User: The target is the bacterial hemolysin expression modulating protein: MLKSPKAESNLREVYLLKFRKCSTTETLDKVFERILDKLNDEGGAINEITSLNGAYDHRRAEIYMKKIYDKIPASVWSLIPDDI

The starting nanobody, numbered sequentially along its chain, is: QVQLQESGGGLVQPGSSLRLSCAASGFTFRSYWMHWVRQAPGKGPEWVSIISSDRDVTNYATSVKGRFSISRDNPSKTLYLQMNSLRPEDSAVYYCARFARGAYDGNLLKNLDYRGQGTQVTVSS

Here is the predicted structure of the unmutated complex.
């Protein structure tokens, strides 16, 4: 079941705002990996990893489509290549 | 079609080692994060380990850290779990699983889009 608590929704949104400073997948990947490495070193909770990953995938789709989305439509996910 | 097939489970005594394998096909294996999860009788699924697509990042549940080692071979599309110093509480069905693009649910099972049939690991004296 999707979680609706404001705190977890806000965490994904905080990461998305950070990722929106990236305009290329190359930069986005580096920022994502640095944050993830830090979470790993600090024993980050699985919900932090999923929020981070969800925001990363969202921004990656925005960069590919050259468009900002509030919510990525299901049809757009099918257009995003597995590799970049 | 996406397929994941686990193997290498068995019945072993405490302190033993096992190596699990997961053969992947039907998708670009090297571009996906991969997980091991396990499920013991009467319990919910438990996350065990994660490995990034480029192998640079690995992480483990506290209960297995230092004993288990995740690895992958991207050319052969195979995921591995080396399990050392096995304990009775490690007994479970072990699944390899693929992390779905864009998923962020707090329930990890909703973030995994494919898993295999599992391989049984039983540790008893």

Reply: All structures and binding effects here are computed rather than measured, so they may be mistaken.

User: In the first trial, would V57K tighten or loosen the grip on the target?

Reply: Loosen it, by prediction. The binder's Val57, in CDR2, rests against the target's Leu36 and Asn40. With lysine, no reliable complex emerges, perhaps because a long, charged side chain suits the leucine surface poorly. The starting design remains the baseline.

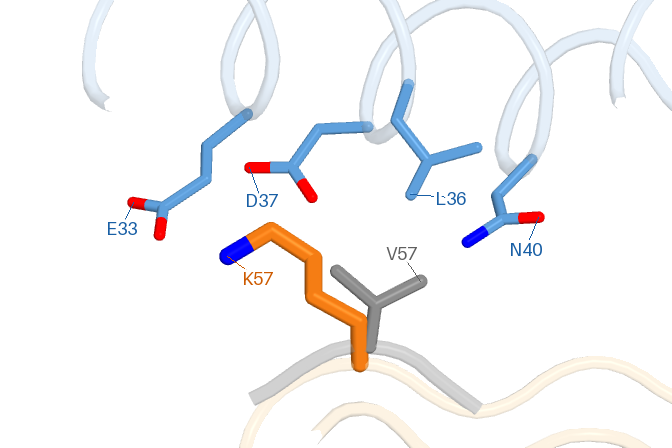
V57K overlaid on the earlier pose near target Leu36 and Asn40, with the old side chain gray, the new one orange and target residues blue. Only one of the repeated predictions is pictured each time, with dashes for its possible hydrogen bonds; the discussion ignores those that don't recur across predictions.

User: Does combining S31M, D54T, D105E and N107L improve binding, or is it a liability?

Reply: It's a predicted liability. In the baseline, Ser31 grazes the target's Asp82 and Asp83, Asp105 grazes its Thr50, and binder Asp54 and Asn107 make no lasting contact. The variant cannot be placed reliably, and those sparse contacts don't explain why.

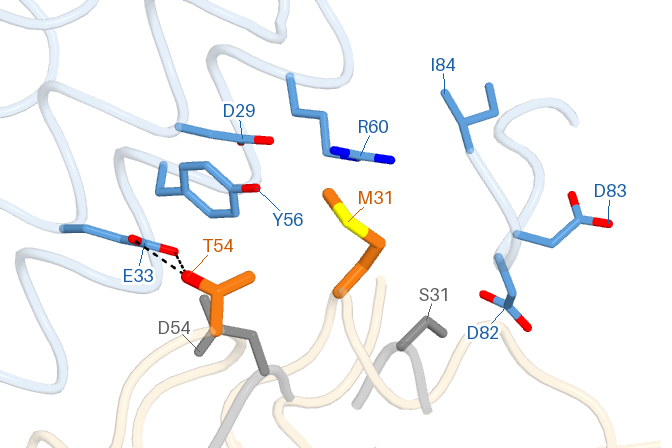
S31M and D54T, with target Asp29, Glu33, Asp82 and Asp83.

User: Does Y104D impair binding to the target?

Reply: Yes, predicted binding is impaired. Tyr104 in CDR3 lies against the target's Arg12. Aspartate could in principle pair with arginine, yet no dependable pose results, suggesting that the broad ring matters more than an opposite charge.

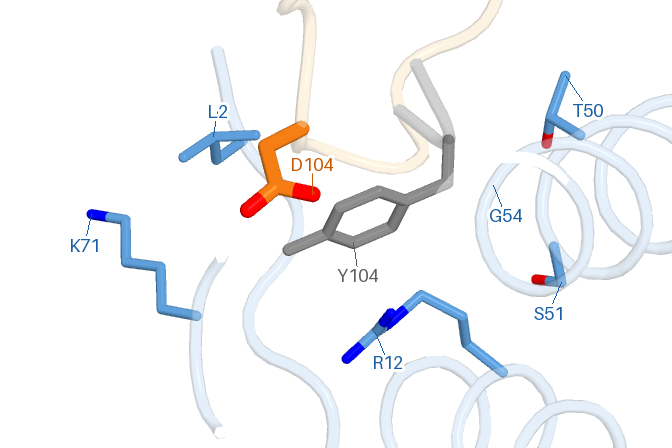
Y104D overlaid on the earlier pose, near target Arg12 and Thr50.

User: Would D54F, T58I, F99N and K110L together tighten or loosen the grip?

Reply: They are expected to loosen it. The binder's Phe99 sits against target Thr50 and Asn53, its Thr58 brushes target Asn40, and the other two lack steady contacts. The variant has no clear pose, and no single swap can be blamed.

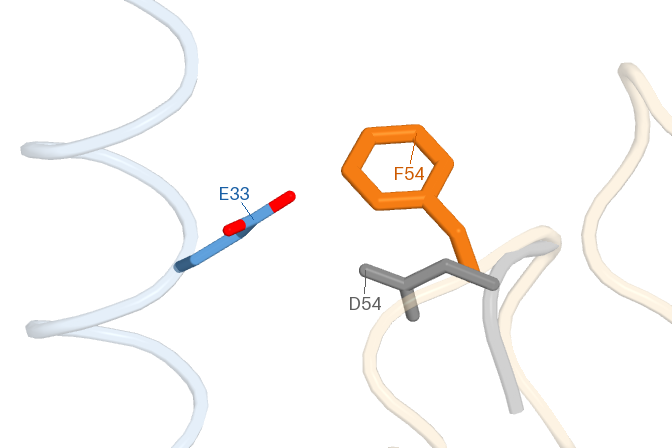
D54F overlaid on the earlier pose, near target Glu33.

User: Is the set F29I, R30N, T58H and F99Q an improvement or a liability?

Reply: It improves predicted binding greatly and becomes the baseline. The swapped residues themselves lose contact: Asn30 gives up arginine's salt bridge to target Asp83, Gln99 only grazes target Asn53, and Ile29 and His58 hold nothing steadily. Elsewhere, the binder's Trp33 gains contact with target Asn53, and its Arg55 forms salt bridges to target Glu33 and Asp37. The loops may seat better, though no one swap can take the credit.

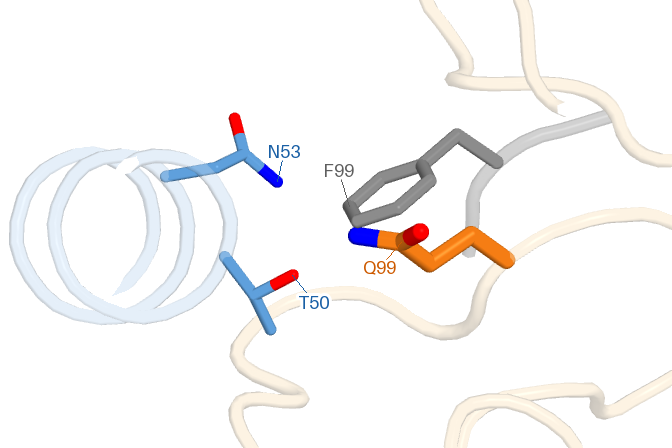
F99Q beside target Thr50 and Asn53.

User: Does G102S impair binding?

Reply: Yes, severely, in the prediction. The backbone of Gly102 in CDR3 hydrogen-bonds to the target's Asp57, and serine leaves no trustworthy pose. That close approach may need glycine's small size or its unusual backbone angles.

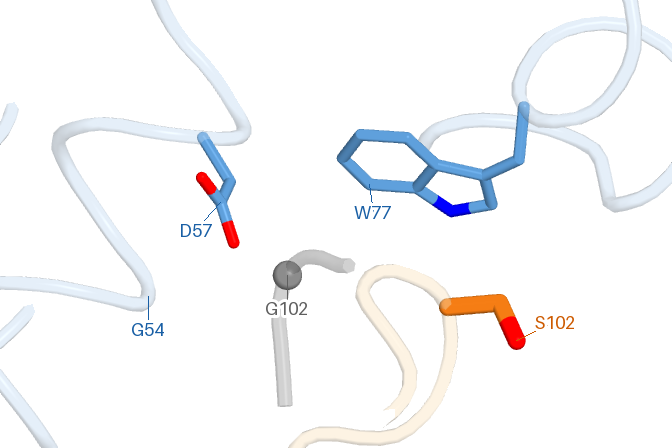
G102S overlaid on the earlier pose, near target Gly54, Asp57 and Trp77.

User: Would the reversal H58T tighten or loosen the grip?

Reply: Neither, likely: computed binding is about the same. Neither residue at this CDR2 position steadily touches the target, although the binder's Arg55 picks up contact with target Leu36. His58 therefore seems unnecessary for the earlier gain, but it stays in the baseline.

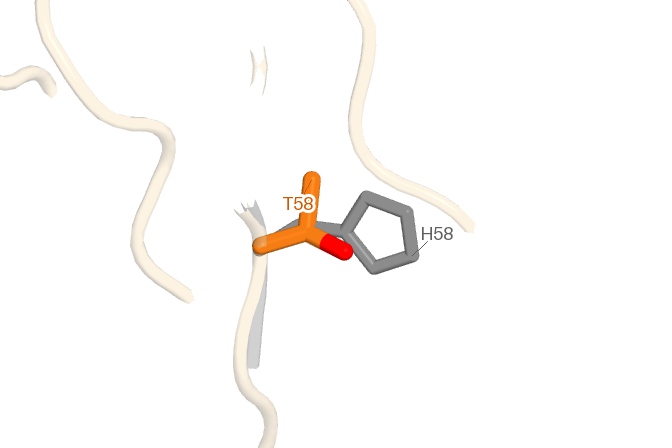
H58T, with no target residue close enough to draw.

User: Does D54F alone improve binding, or is it a liability?

Reply: It's a large predicted liability. The binder's Asp54 has no steady partner, whereas Phe54 reaches target Asp29. In CDR3, Arg101 gains hydrogen bonds to the target backbone at Ile80 and Pro81, and Tyr104 meets target Gly54, but Gly102 loses its bond to target Asp57. That loss may outweigh the added contacts.

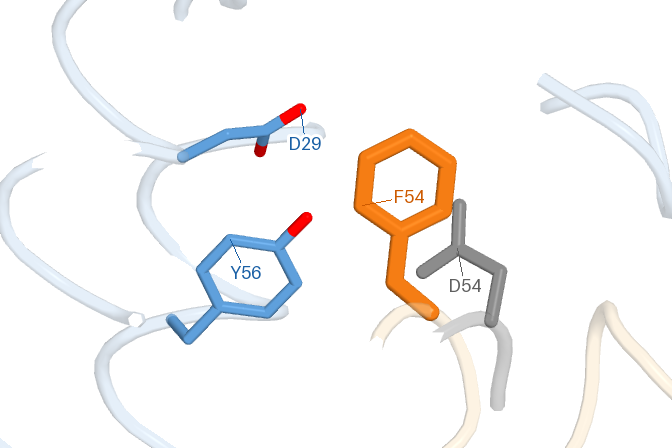
D54F near target Asp29 and Tyr56, with the old binder overlaid on the new pose.

User: Does R55Y impair binding?

Reply: Yes, modelled binding is impaired. Arg55 in CDR2 forms salt bridges with the target's Glu33 and Asp37. Tyrosine lies against target Phe32 and Glu33 instead, and a neutral ring apparently cannot make up for the lost charge pairing.

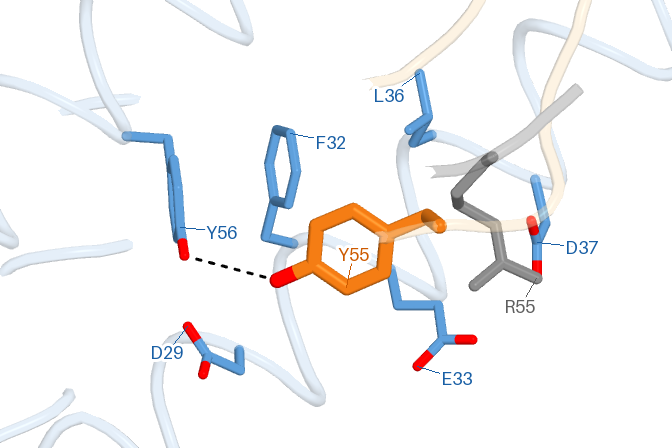
R55Y with target Phe32, Glu33 and Asp37.

User: Would W33F tighten or loosen the grip?

Reply: Tighten it, by prediction, so the swap joins the baseline. Trp33 in CDR1 contacts the target's Leu36, Ile49 and Asn53, hydrogen-bonding to the last. Phenylalanine drops that bond and trades Leu36 for target Phe32, while binder Asn59 replaces binder Ile50 against target Ile46. The smaller ring may fit this largely hydrophobic patch more comfortably.

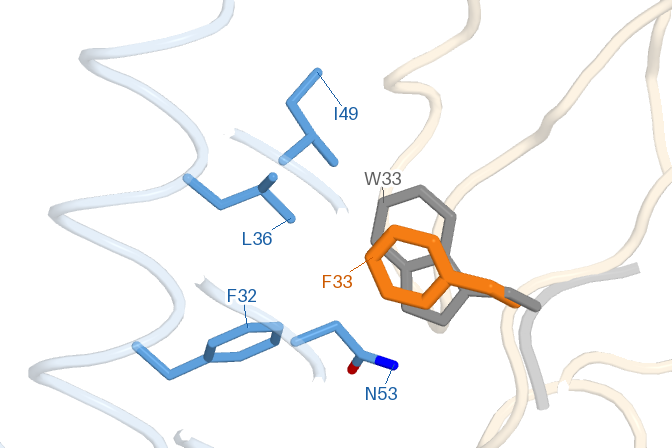
W33F among target Phe32, Leu36, Ile49 and Asn53.

User: Do I50L, R101H, Y104Q and N111Q improve binding, or are they a liability?

Reply: They're a serious liability in the prediction. The binder's Arg101 forms salt bridges with target Asp57 and Asp82; histidine keeps only its contact with target Trp77. Gln104 loses tyrosine's hold on target Ser9, Arg12 and Thr50, while binder positions 50 and 111 stay marginal. The pose shifts, and CDR1 loses its hydrogen bonds to target Asp82. The CDR3 losses are plausible causes, though this trial doesn't separate them.

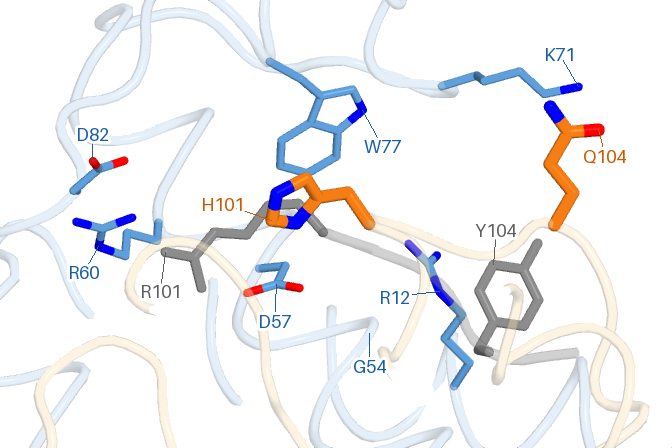
R101H and Y104Q, with target Arg12, Asp57, Trp77 and Asp82.

User: Do F33Y, S53I, G102Y and G106R together impair binding?

Reply: Yes, expected binding falls sharply, with no credible pose. In the baseline, the backbones of Gly102 and Gly106 bond to target Asp57 and Glu8 respectively, Phe33 occupies the hydrophobic patch, and Ser53 skims target Phe32. Bulky replacements for the glycines could disrupt CDR3, but the other swaps may contribute.

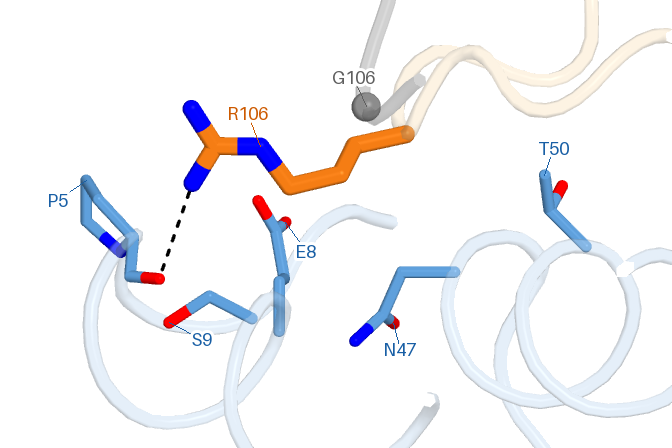
G106R near target Pro5, Glu8 and Ser9.

User: Would S52R tighten or loosen the grip?

Reply: It is predicted to loosen it greatly. Ser52 in CDR2 only just reaches the target's Leu36, and the variant finds no convincing placement. There may be too little room for arginine here.

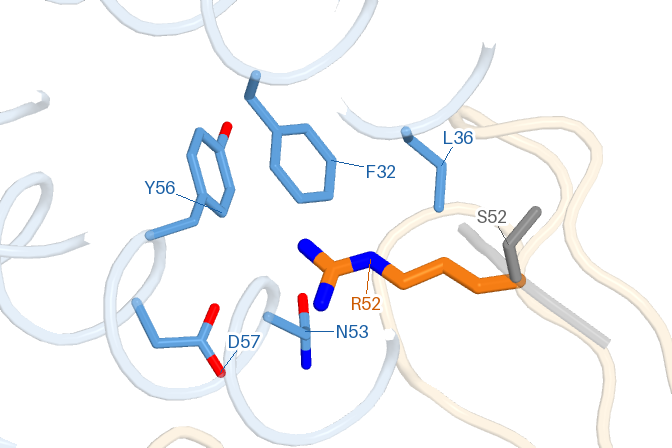
S52R overlaid on the earlier pose, near target Phe32, Leu36 and Asn53.

User: Does Y104E improve binding, or is it a liability?

Reply: It's a major predicted liability. The binder's Tyr104 lies across target Ser9, Arg12 and Thr50, whereas glutamate merely brushes target Arg12 and Lys71. Binder Ala103 gains a backbone hydrogen bond to that arginine, but contacts with target Asp37, Ile46 and Asp82 are lost elsewhere. As with aspartate, charge seems a poor substitute for the ring.

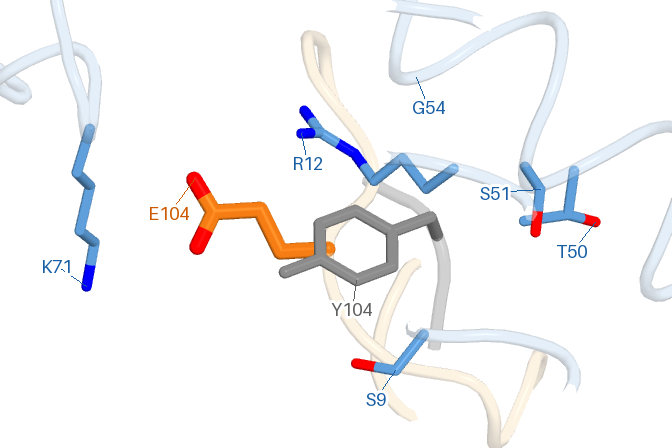
Y104E with target Ser9, Arg12, Thr50 and Lys71.

User: Does S53P impair binding?

Reply: Yes, computed binding is badly impaired. The binder's Ser53 touches target Phe32 only lightly, which doesn't explain why the variant lacks a reliable pose. Proline restricts the backbone and removes its amide hydrogen, so it may distort CDR2.

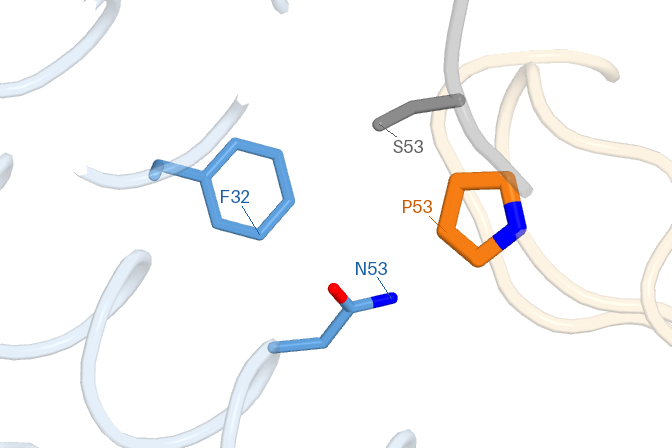
S53P near target Phe32 and Asn53.

User: Would D54K tighten or loosen the grip?

Reply: Tighten it, as modelled, and the swap enters the baseline. By now the binder's Asp54 sits near the target's Glu33, negative against negative. Lysine lies along target Asp29, Phe32 and Glu33, and binder Val57 gains contact with target Ile49. Since phenylalanine fares badly here in an earlier baseline, removing the acid is probably not enough. A flexible, positive side chain seems to suit this acidic stretch, even without a salt bridge.

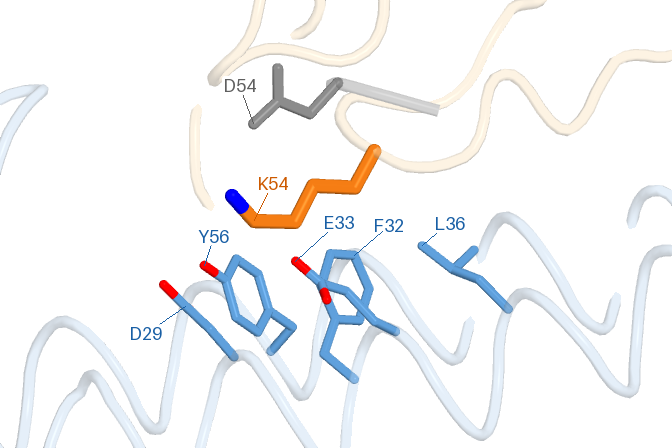
D54K beside target Asp29, Phe32 and Glu33.

User: Is the set R55H, V57I, A100T and G106S an improvement or a liability?

Reply: A large liability, by prediction. His55 still touches target Glu33 but loses both of arginine's salt bridges, and Ser106 loses the backbone bond to target Glu8. Ile57 keeps target Leu36 and Asn40 but not Ile49, while Thr100, like alanine, only grazes target Asp57. The pose shifts, and new contacts with target Ile46 and Arg12 apparently don't compensate. The lost bridges echo R55Y, though the blame may be shared.

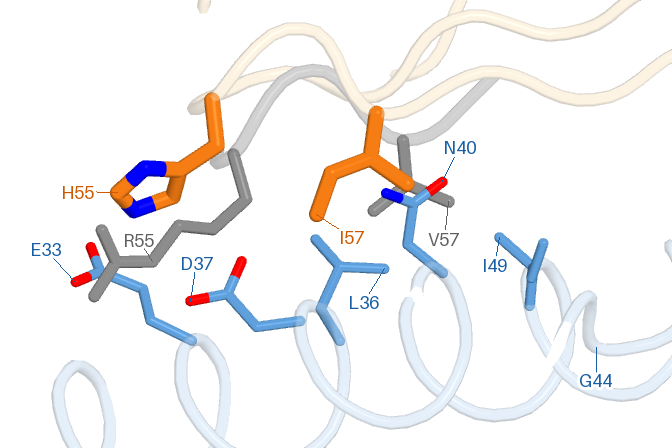
R55H and V57I, with target Glu33, Leu36, Asp37 and Asn40.

User: Do Y32H, I50L, V57E and G106A impair binding?

Reply: Yes, predicted binding is impaired. Glu57 gains a hydrogen bond to target Asn40 but loses target Ile49 and brings negative charge near target Asp37. His32 keeps tyrosine's hydrogen bond to target Asp82 without its packing, Ala106 loses the bond to target Glu8, and Leu50 remains peripheral. Repulsion and lost contacts may add up, and the baseline stands.

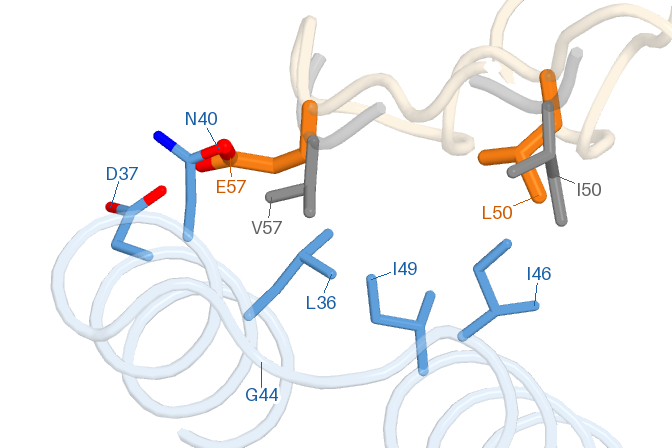
V57E and I50L, with target Asp37, Asn40, Ile46 and Ile49.

User: Which design comes out best overall?

Reply: The one carrying F29I, R30N, W33F, D54K, T58H and F99Q. It has a confidently modelled interface and is predicted to bind far better than the start: QVQLQESGGGLVQPGSSLRLSCAASGFTINSYFMHWVRQAPGKGPEWVSIISSKRDVHNYATSVKGRFSISRDNPSKTLYLQMNSLRPEDSAVYYCARQARGAYDGNLLKNLDYRGQGTQVTVSS

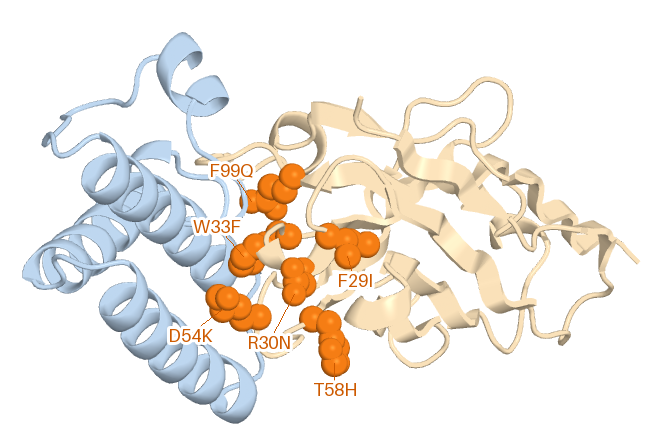
The final complex, with the target pale blue, the binder pale orange and side chains that differ from the start as orange spheres.

User: What does this target want from a binder?

Reply: The predictions favor positive, flexible side chains facing its acidic helix: binder Lys54 along target Asp29 and Glu33, and binder Arg55 bridging target Glu33 and Asp37. Beside them, they favor moderately sized hydrophobic residues, with binder Phe33 and Val57 covering target Phe32, Leu36 and Ile49.

In CDR3, the favored design keeps Arg101 paired with target Asp57 and Asp82, an aromatic Tyr104 on target Arg12 and Thr50, and glycines at 102 and 106 for backbone bonds to target Asp57 and Glu8. The binder's Thr28 and Tyr32 also hold target Asp82, and its Trp47, Asn59 and Leu108 gather around target Ile46, although many of these positions are never tested alone.

The predictions argue against acids at binder positions 54 and 104, lysine and possibly glutamate at 57, aromatic rings at 54 or 55, and replacing Gly102. They also disfavor arginine at 52 and proline at 53, where the small serines seem to matter despite scarcely touching the target.